The target was a helix-turn-helix transcriptional regulator from Actinomycetes.

Target sequence: MVRQALELIEDRPAHPWTIAELAAAVAVSARTLQDRFAHALGLPPMTYLRNVRLDRIHAELLDGDPAEITVGVAAARWGFLHPGRFAAAYQQRFGRPPSATLRASPFGN

Starting antibody Fv, numbered sequentially along each chain: VH: QVQLVESGPALVKPTQTLTLTCSFSGFSLSDDDIQVSWIRQPPGKALEWLALIIIEDITFYSSSLKTRLTISKDTSKSQVVLTMTNMDPVDTATYYCARSDASNKKLPFTADLWGRGTLVTVSS VL: QPVLTQPPSASGTPGQRVTISCSGSSSNFASMTVSWYQQVPGTAPKLLIYGNSNRPSGVPDRFSGSKSATSASLAISGLQSEDEADYYCAAIDPTALFRMVFGGGTKLTVL

In silico complex, binder last:
């Protein structure tokens, strides 16, 4: 069950997962999924989803053309609704703001 | 008596695939709380984490080595197996298997029991 | 990716207190959990401290661990000759999808 939840998150990280939908997809209660997932992996399922999304945005910004992509549009595409919270979470994970990652891309315009 | 023992070849030629086996006694690999890691240590150098297998055969790998590593477990044989492809002299190291017990929330991914290690030399 | 920095060596005389530092280079060190391992030369590492400050059964209480937002410390009080070993800090970064990192190790000499 934990493996199946991981696979759903990894395969469709942009899908607007809720804990209830994810738990239903693996045929358990939301409480059971949260308990088993956090016990096995050390973090809640929705936190894992956030981290996968941050990794995907990071990869996108590393190779992104600043003339064709903005940080805000990329964040919204991956389900981040609060730009300030996104930027703080991104910087905590990657050590620099998302705009700095985009400026450093090979397209660096 | 709880015990882990690494086994495998002491000498491997460059480009060959290394297969290491960690054999267990005194606990069950079917226990959802048991996690097994592989860690290596080149002579005179620091420890380096390689791979982890946990419940439901969920696996994690060192990001720099992930394309070369496969970890699996065989509960019926009480074994965990590490395979590392395309060996190179820089991969010469002592290879350890280690256990973590996730039943204590402060111990997940913390190696509380180690095997004695097996030295693998990669040389022509 | 976080780098854990330890001094390459430390020393003390029997009966004294020694501390070994472990500092993280990344902004997320505060959220990491630190463990400490003792390695006597020629042997496998042994868990000494887990969860920043907890001792496993069988580890003397003269070993203690602490952690702040930017660093961790291992303290050894009442230093004994058998404490001469290499000491490694390790951290688990829960935000890096379970990457474990080790410090470079500290060689402790008992004078």
């Amino acid at each position: 069950m934990v493996r199946q939840a991981l696979e759903l998150i990894e395969d469709r990280p942009a899908h607007p997962w809720t804990i209830a939908e994810l738990a239903a997809a693996v045929a358990v209660s939301a409480r059971t999924l949260q308990d088993r997932f956090a016990h096995a992996l050390g973090l809640p399922p929705m936190t894992y989803l956030r981290n996968v999304r941050l990794d995907r945005i990071h990869a996108e910004l590393l190779d992104g053309d600043p003339a064709e992509i903005t940080v805000g549009v990329a964040a919204a595409r991956w389900g981040f609704l609060h730009p300030g919270r996104f930027a703080a979470a991104y910087q905590q994970r990657f050590g620099r703001p998302p705009s700095a990652t985009l400026r450093a891309s090979p397209f660096g315009n | 008596q709880v015990q882990l023992v690494e086994s495998g070849p002491a000498l491997v030629k460059p480009t060959q695939t290394l297969t290491l086996t960690c054999s267990f006694s005194g606990f069950s690999l079917s226990d959802d709380d048991i996690q097994v890691s592989w860690i290596r240590q080149p002579p005179g150098k620091a420890l380096e984490w390689l791979a982890l297998i946990i419940i439901e055969d969920i696996t994690f790998y060192s990001s720099s080595l992930k394309t070369r590593l496969t970890i699996s477990k065989d509960t019926s044989k009480s074994q965990v197996v590490l395979t590392m492809t395309n060996m190179d002299p820089v991969d010469t190291a002592t290879y350890y298997c280690a256990r973590s017990d996730a039943s204590n929330k402060k111990l997940p991914f913390t190696a509380d029991l180690w095997g004695r290690g097996t030295l693998v030399t990669v040389s022509s | 990716q976080p780098v854990l920095t330890q001094p390459p060596s430390a020393s003390g005389t029997p009966g004294q207190r020694v501390t070994i530092s472990c500092s993280g280079s990344s902004s997320n060190f505060a959220s990491m959990t630190v463990s400490w391992y003792q390695q006597v030369p020629g042997t496998a590492p042994k868990l000494l401290i887990y969860g920043n400050s907890n001792r496993p059964s069988g580890v003397p209480d003269r070993f203690s661990g602490s952690k702040s937002a930017t660093s961790a410390s291992l303290a050894i009080s009442g230093l004994q000759s058998e404490d001469e070993a290499d000491y490694y800090c390790a951290a688990i970064d829960p935000t890096a999808l379970f990457r474990m990192v080790f410090g470079g190790g500290t060689k402790l000499t008992v004078l």

All structures and binding effects described here were computed, and only experiments could confirm them.

The first step, VH T59K, ranked lower than the starting design. This CDR-H2 threonine had made no steady contact with the target, yet with lysine the complex could not be modelled reliably. No lost contact explained the result, and the starting sequence remained the working design.

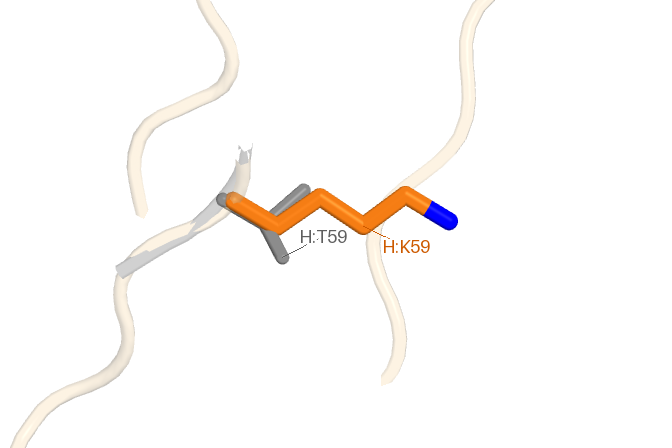
VH T59K, with no target residue near enough to draw; close-ups show the old side chain in gray, the new one in orange and target residues in blue. The close-ups each come from a single predicted structure, whose polar contacts are dashed; the text goes by what most predictions agree on, which may be fewer bonds.

With VH I34M+K105R+P108H and VL A30N, the modelled interface improved. None of the old residues had held a steady contact. In CDR-H3, VH H108 now hydrogen-bonded to the backbone of target H39 and G42 and rested against A40, while VH R105 lay against target A38. VL N30 grazed target Q92, and VH M34 made no lasting contact.

The pose also shifted. VL D93 gained a salt bridge to target R93, VL T95 traded its backbone bond to that arginine for packing against target Y48 and N51, and VL L97 left target Y48. Histidine offers hydrogen-bonding groups that proline lacks, which may have helped, but no replacement was tested alone. All four entered the working design.

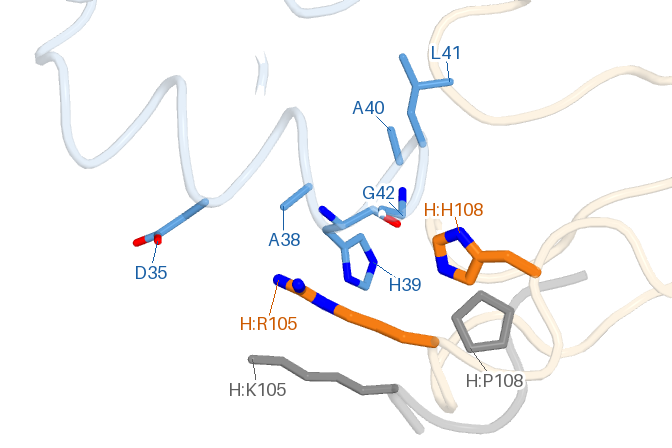
VH P108H and K105R beside target A38, H39, A40 and G42.

VL F98H was favored by the calculation and was also kept. In the starting design this CDR-L3 phenylalanine had touched target L41, L43 and Y48, but by this stage it had no steady partner. Neither did the histidine, so direct contacts did not account for the gain.

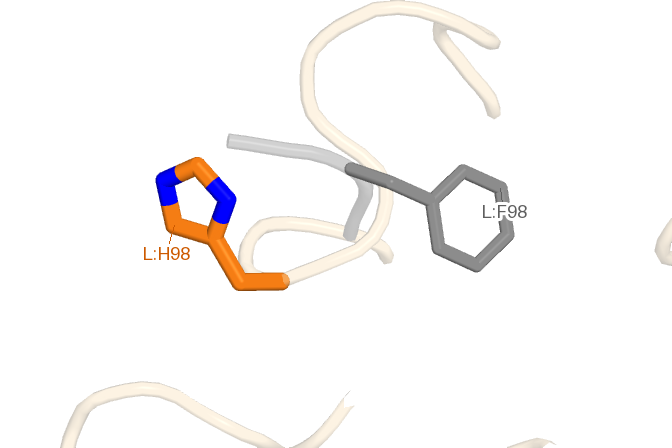
VL F98H, with the old binder laid onto the new pose and no target residue within drawing range.

Predicted affinity was far lower for VH D33N+E56Y+I58N and VL N30Y, and the variant was discarded. It had no dependable pose. In the working design, VH E56 hydrogen-bonded to the backbone of target M1, V2 and R3, and VH I58 lay against V2 and R3. VH D33 brushed target H39, and VL N30 by now bonded to the backbone of target Q92. A carboxylate suits the exposed backbone NH groups at the start of a helix, so losing the glutamate was one plausible cause.

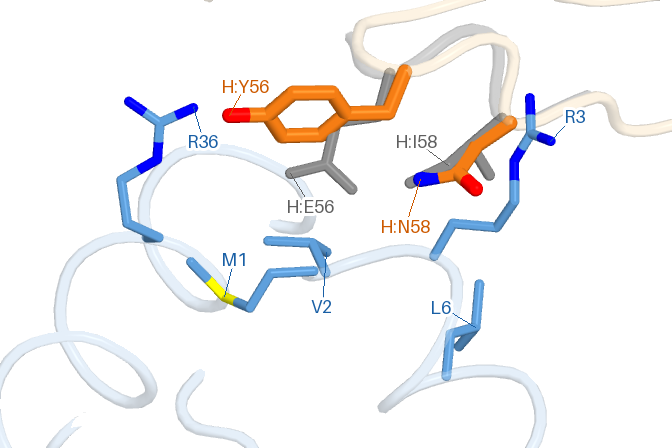
VH E56Y and I58N near target M1, V2 and R3, with the variant laid onto the earlier design's pose.

The combination of VH F60P and VL N28T+N30G+P94Q ranked much lower. Proline at VH 60 lost the phenylalanine's hydrophobic contacts with target L6 and L41, and glycine at VL 30 lost the bond to target Q92. VL T28 and Q94 still met target F94 and L43, respectively, as their predecessors had. The two lost interactions were therefore the likelier causes.

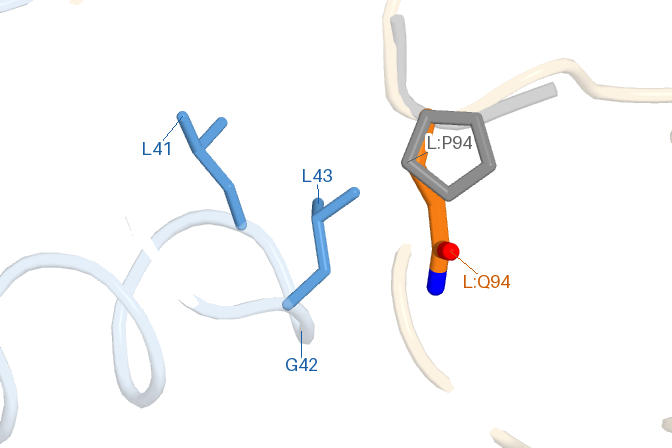
VL P94Q beside target L41, G42 and L43.

The modelled interface deteriorated sharply with VH D32G and VL S27A+S31R. In CDR-H1, VH D32 had formed a salt bridge with target R36 and a backbone hydrogen bond to H39, and glycine kept neither. In CDR-L1, alanine lacked the hydroxyl with which VL S27 had bonded to target H58. VL S31 had sat against target R93, whereas the arginine only skimmed Q92, perhaps repelled by the like charge. The neighboring VL N28 and N30 lost their contacts too.

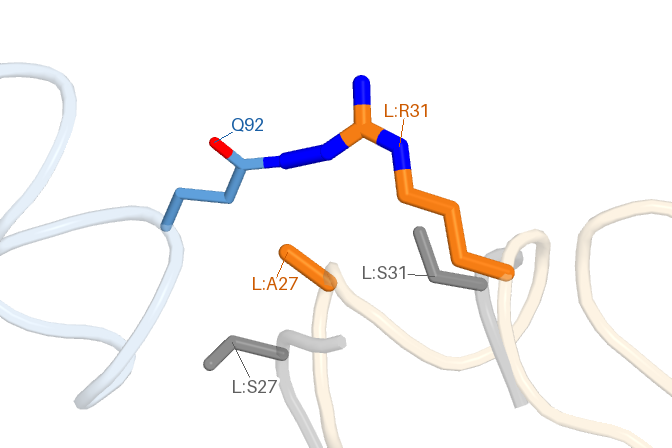
VL S31R and S27A with target Q92, the old binder laid onto the new pose.

VL N28E+S31Q+T95Y was disfavored by the calculation. VL E28 exchanged contact with target F94 for a salt bridge to R93, and VL Q31 moved from that arginine to target Q92. VL Y95 reached target N51 and R93 but gave up the threonine's contact with Y48. Hydrogen bonds from VL S27, VL N30 and the backbone of VH E56 also disappeared, and the new salt bridge apparently could not compensate.

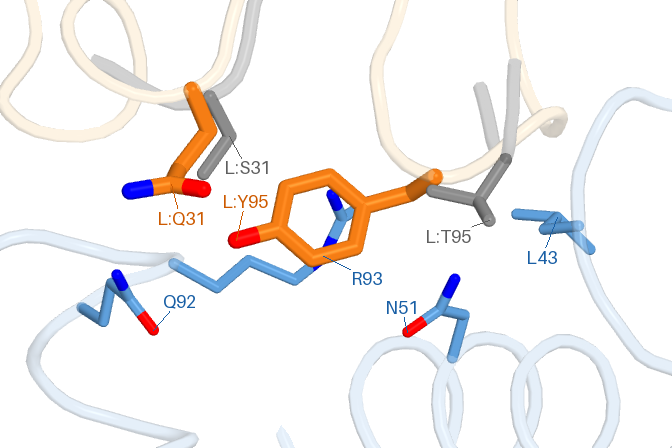
VL T95Y and S31Q among target N51, Q92 and R93, with the old binder laid onto the new pose.

For VH D32T+I54F and VL S27E+P94I, predicted affinity was much lower. VH F54 and VL I94 each added contact with target L41, but VH F109 lost its own, possibly crowded out. VH T32 could not form the salt bridge to target R36, and VL E27 made only glancing contact with target H58 and F94. Extra hydrophobic contact, even with a new bond from VL T95 to target D55, did not appear to offset these losses.

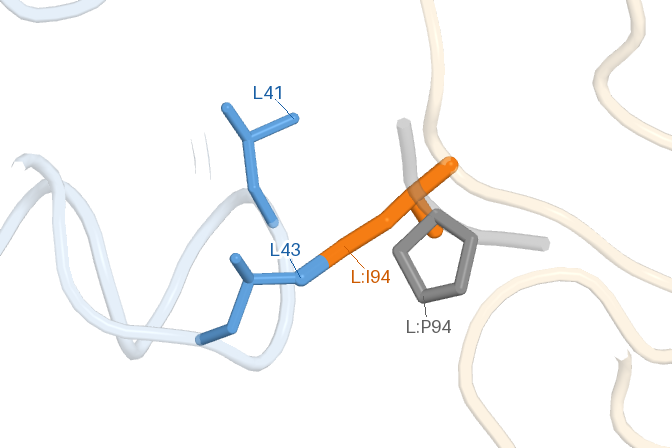
VL P94I next to target L41 and L43.

VH D32V+I55P+E56K+I58L ranked far lower and could not be placed on the target with confidence. The replacements removed the acid facing target R36 and altered the CDR-H2 residues that had covered target A40 and M1 to R3. Lysine at VH 56 would bring a positive charge to a site that had accommodated a negative one, although its share of the loss could not be separated.

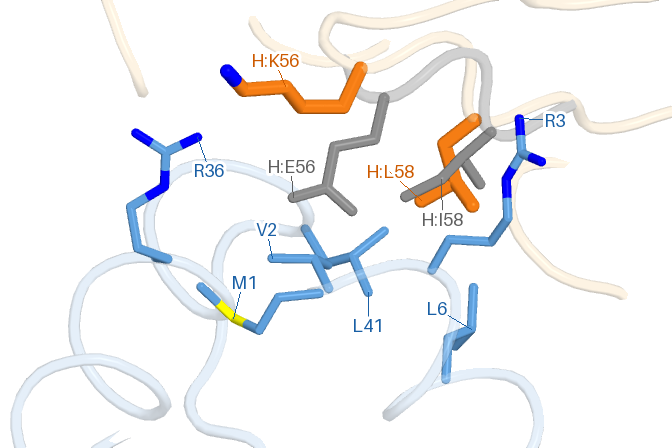
VH E56K and I58L near target M1, V2, R3 and L6, with the variant laid onto the earlier design's pose.

The calculation disfavored VH D57N and VL S31T+D93N. VH D57 had only a marginal contact with target R3 to lose, and VL T31 stayed against target R93. The clearest change was at VL 93, where asparagine ended an unfavorable approach to target D55 but also forfeited the salt bridge to target R93. The attraction was probably worth more than the repulsion cost.

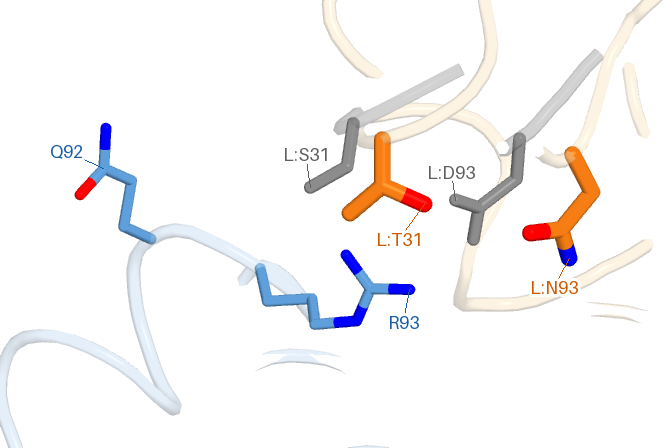
VL S31T and D93N with target Q92 and R93.

Predicted affinity was far lower with VH E56L and VL S27I+N28Y+T95I, which yielded no reliable model of the complex. Leucine and isoleucine could not supply the side-chain hydrogen bonds of VH E56 and VL S27. Larger residues also replaced VL N28, which had met target F94, and VL T95, which had met target Y48 and N51. Every variant that replaced VH E56 had lost its pose, though each carried other changes.

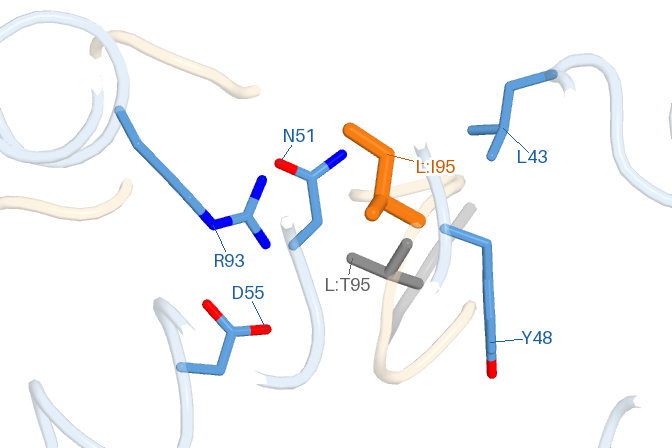
VL T95I among target L43, Y48, N51, D55 and R93.

With VH D32L+F109M and VL S31G, the modelled interface deteriorated. VH L32 merely brushed target R36, VH M109 left the phenylalanine's place on target L41 for a faint contact with A40, and VL G31 lost touch with target R93. VH H108 picked up contacts with target L41 and G42, evidently too little in return. The working design was still the one obtained with VL F98H.

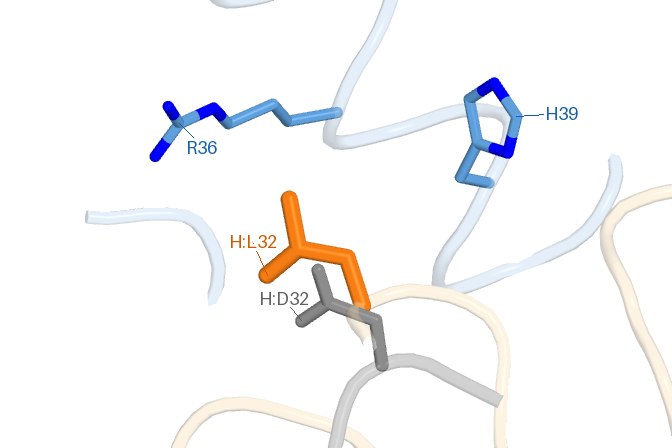
VH D32L beside target R36 and H39.

VH D112Y and VL I92L+M100Q ranked higher and became part of the working design. None of these CDR3 positions held a steady target contact before or after. The differences appeared in CDR-L1, where VL N28 exchanged packing against target F94 for a hydrogen bond to H58, and VL N30 gained a bond to the backbone of target R93. The replacements may have acted indirectly by adjusting the loops.

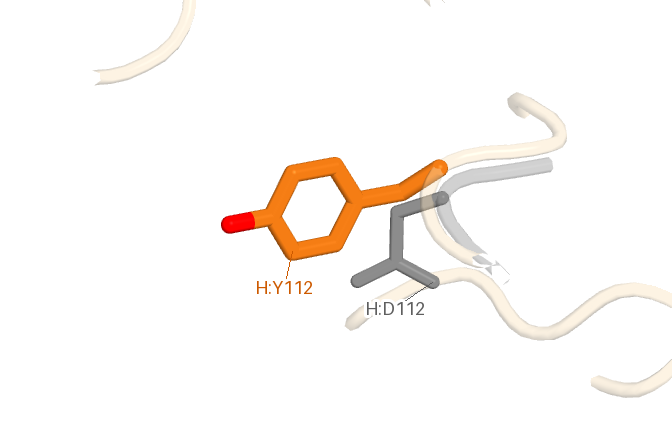
VH D112Y, with no target residue close enough to be drawn.

VL N30W alone was strongly disfavored by the calculation. The asparagine had hydrogen-bonded to the backbone of target Q92 and R93 while nestling against R93 and F94. Tryptophan met only target Q92. VL S27 and N28 also lost their bonds to target H58, and VL S31 lost target R93, suggesting that the bulky ring displaced the loop. Together with the tyrosine and glycine variants, this pointed to a preference for a compact hydrogen-bonding side chain.

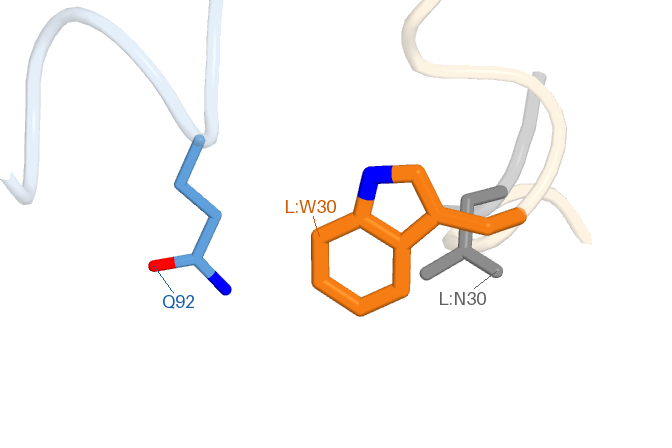
VL N30W and target Q92, with the old binder laid onto the new pose.

The best design carried VH I34M+K105R+P108H+D112Y and VL A30N+I92L+F98H+M100Q. It ranked far higher than the start, and its interface was predicted with confidence.

Final sequence: VH: QVQLVESGPALVKPTQTLTLTCSFSGFSLSDDDMQVSWIRQPPGKALEWLALIIIEDITFYSSSLKTRLTISKDTSKSQVVLTMTNMDPVDTATYYCARSDASNRKLHFTAYLWGRGTLVTVSS VL: QPVLTQPPSASGTPGQRVTISCSGSSSNFNSMTVSWYQQVPGTAPKLLIYGNSNRPSGVPDRFSGSKSATSASLAISGLQSEDEADYYCAALDPTALHRQVFGGGTKLTVL

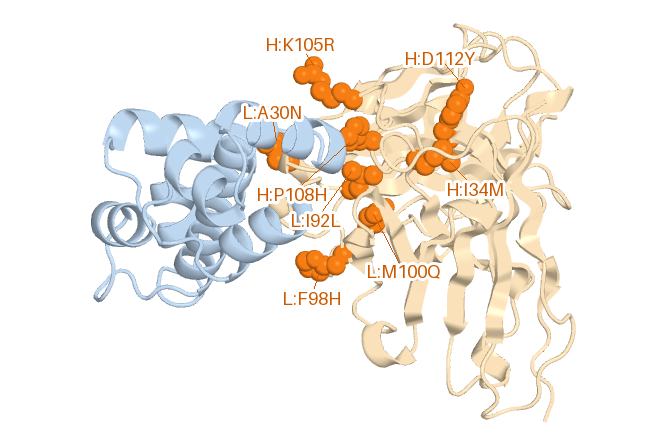
The final complex, with the target in pale blue, the binder in pale orange and side chains that differ from the start as orange spheres.

Overall, the predictions favored acids at VH 32 for target R36, at VH 56 for the backbone of target M1 to R3, and at VL 93 for target R93. They favored compact polar residues in CDR-L1, with VL S27 and N28 facing target H58, and VL N30 and S31 following the backbone around target Q92 and R93. Between these anchors, VH D33 and H108 bonded to target H39. Packing came from VH I55 on target A40, VH I58 on V2 and R3, VH F109 on L41, VL P94 on L43, and VL T95 on Y48, N51 and V52.

The calculations argued against removing those acids, putting bulky residues in CDR-L1, or trading established hydrogen bonds for hydrophobic contact. Among the contacting positions, the evidence was most direct for VL N30, since the others were mostly changed in groups.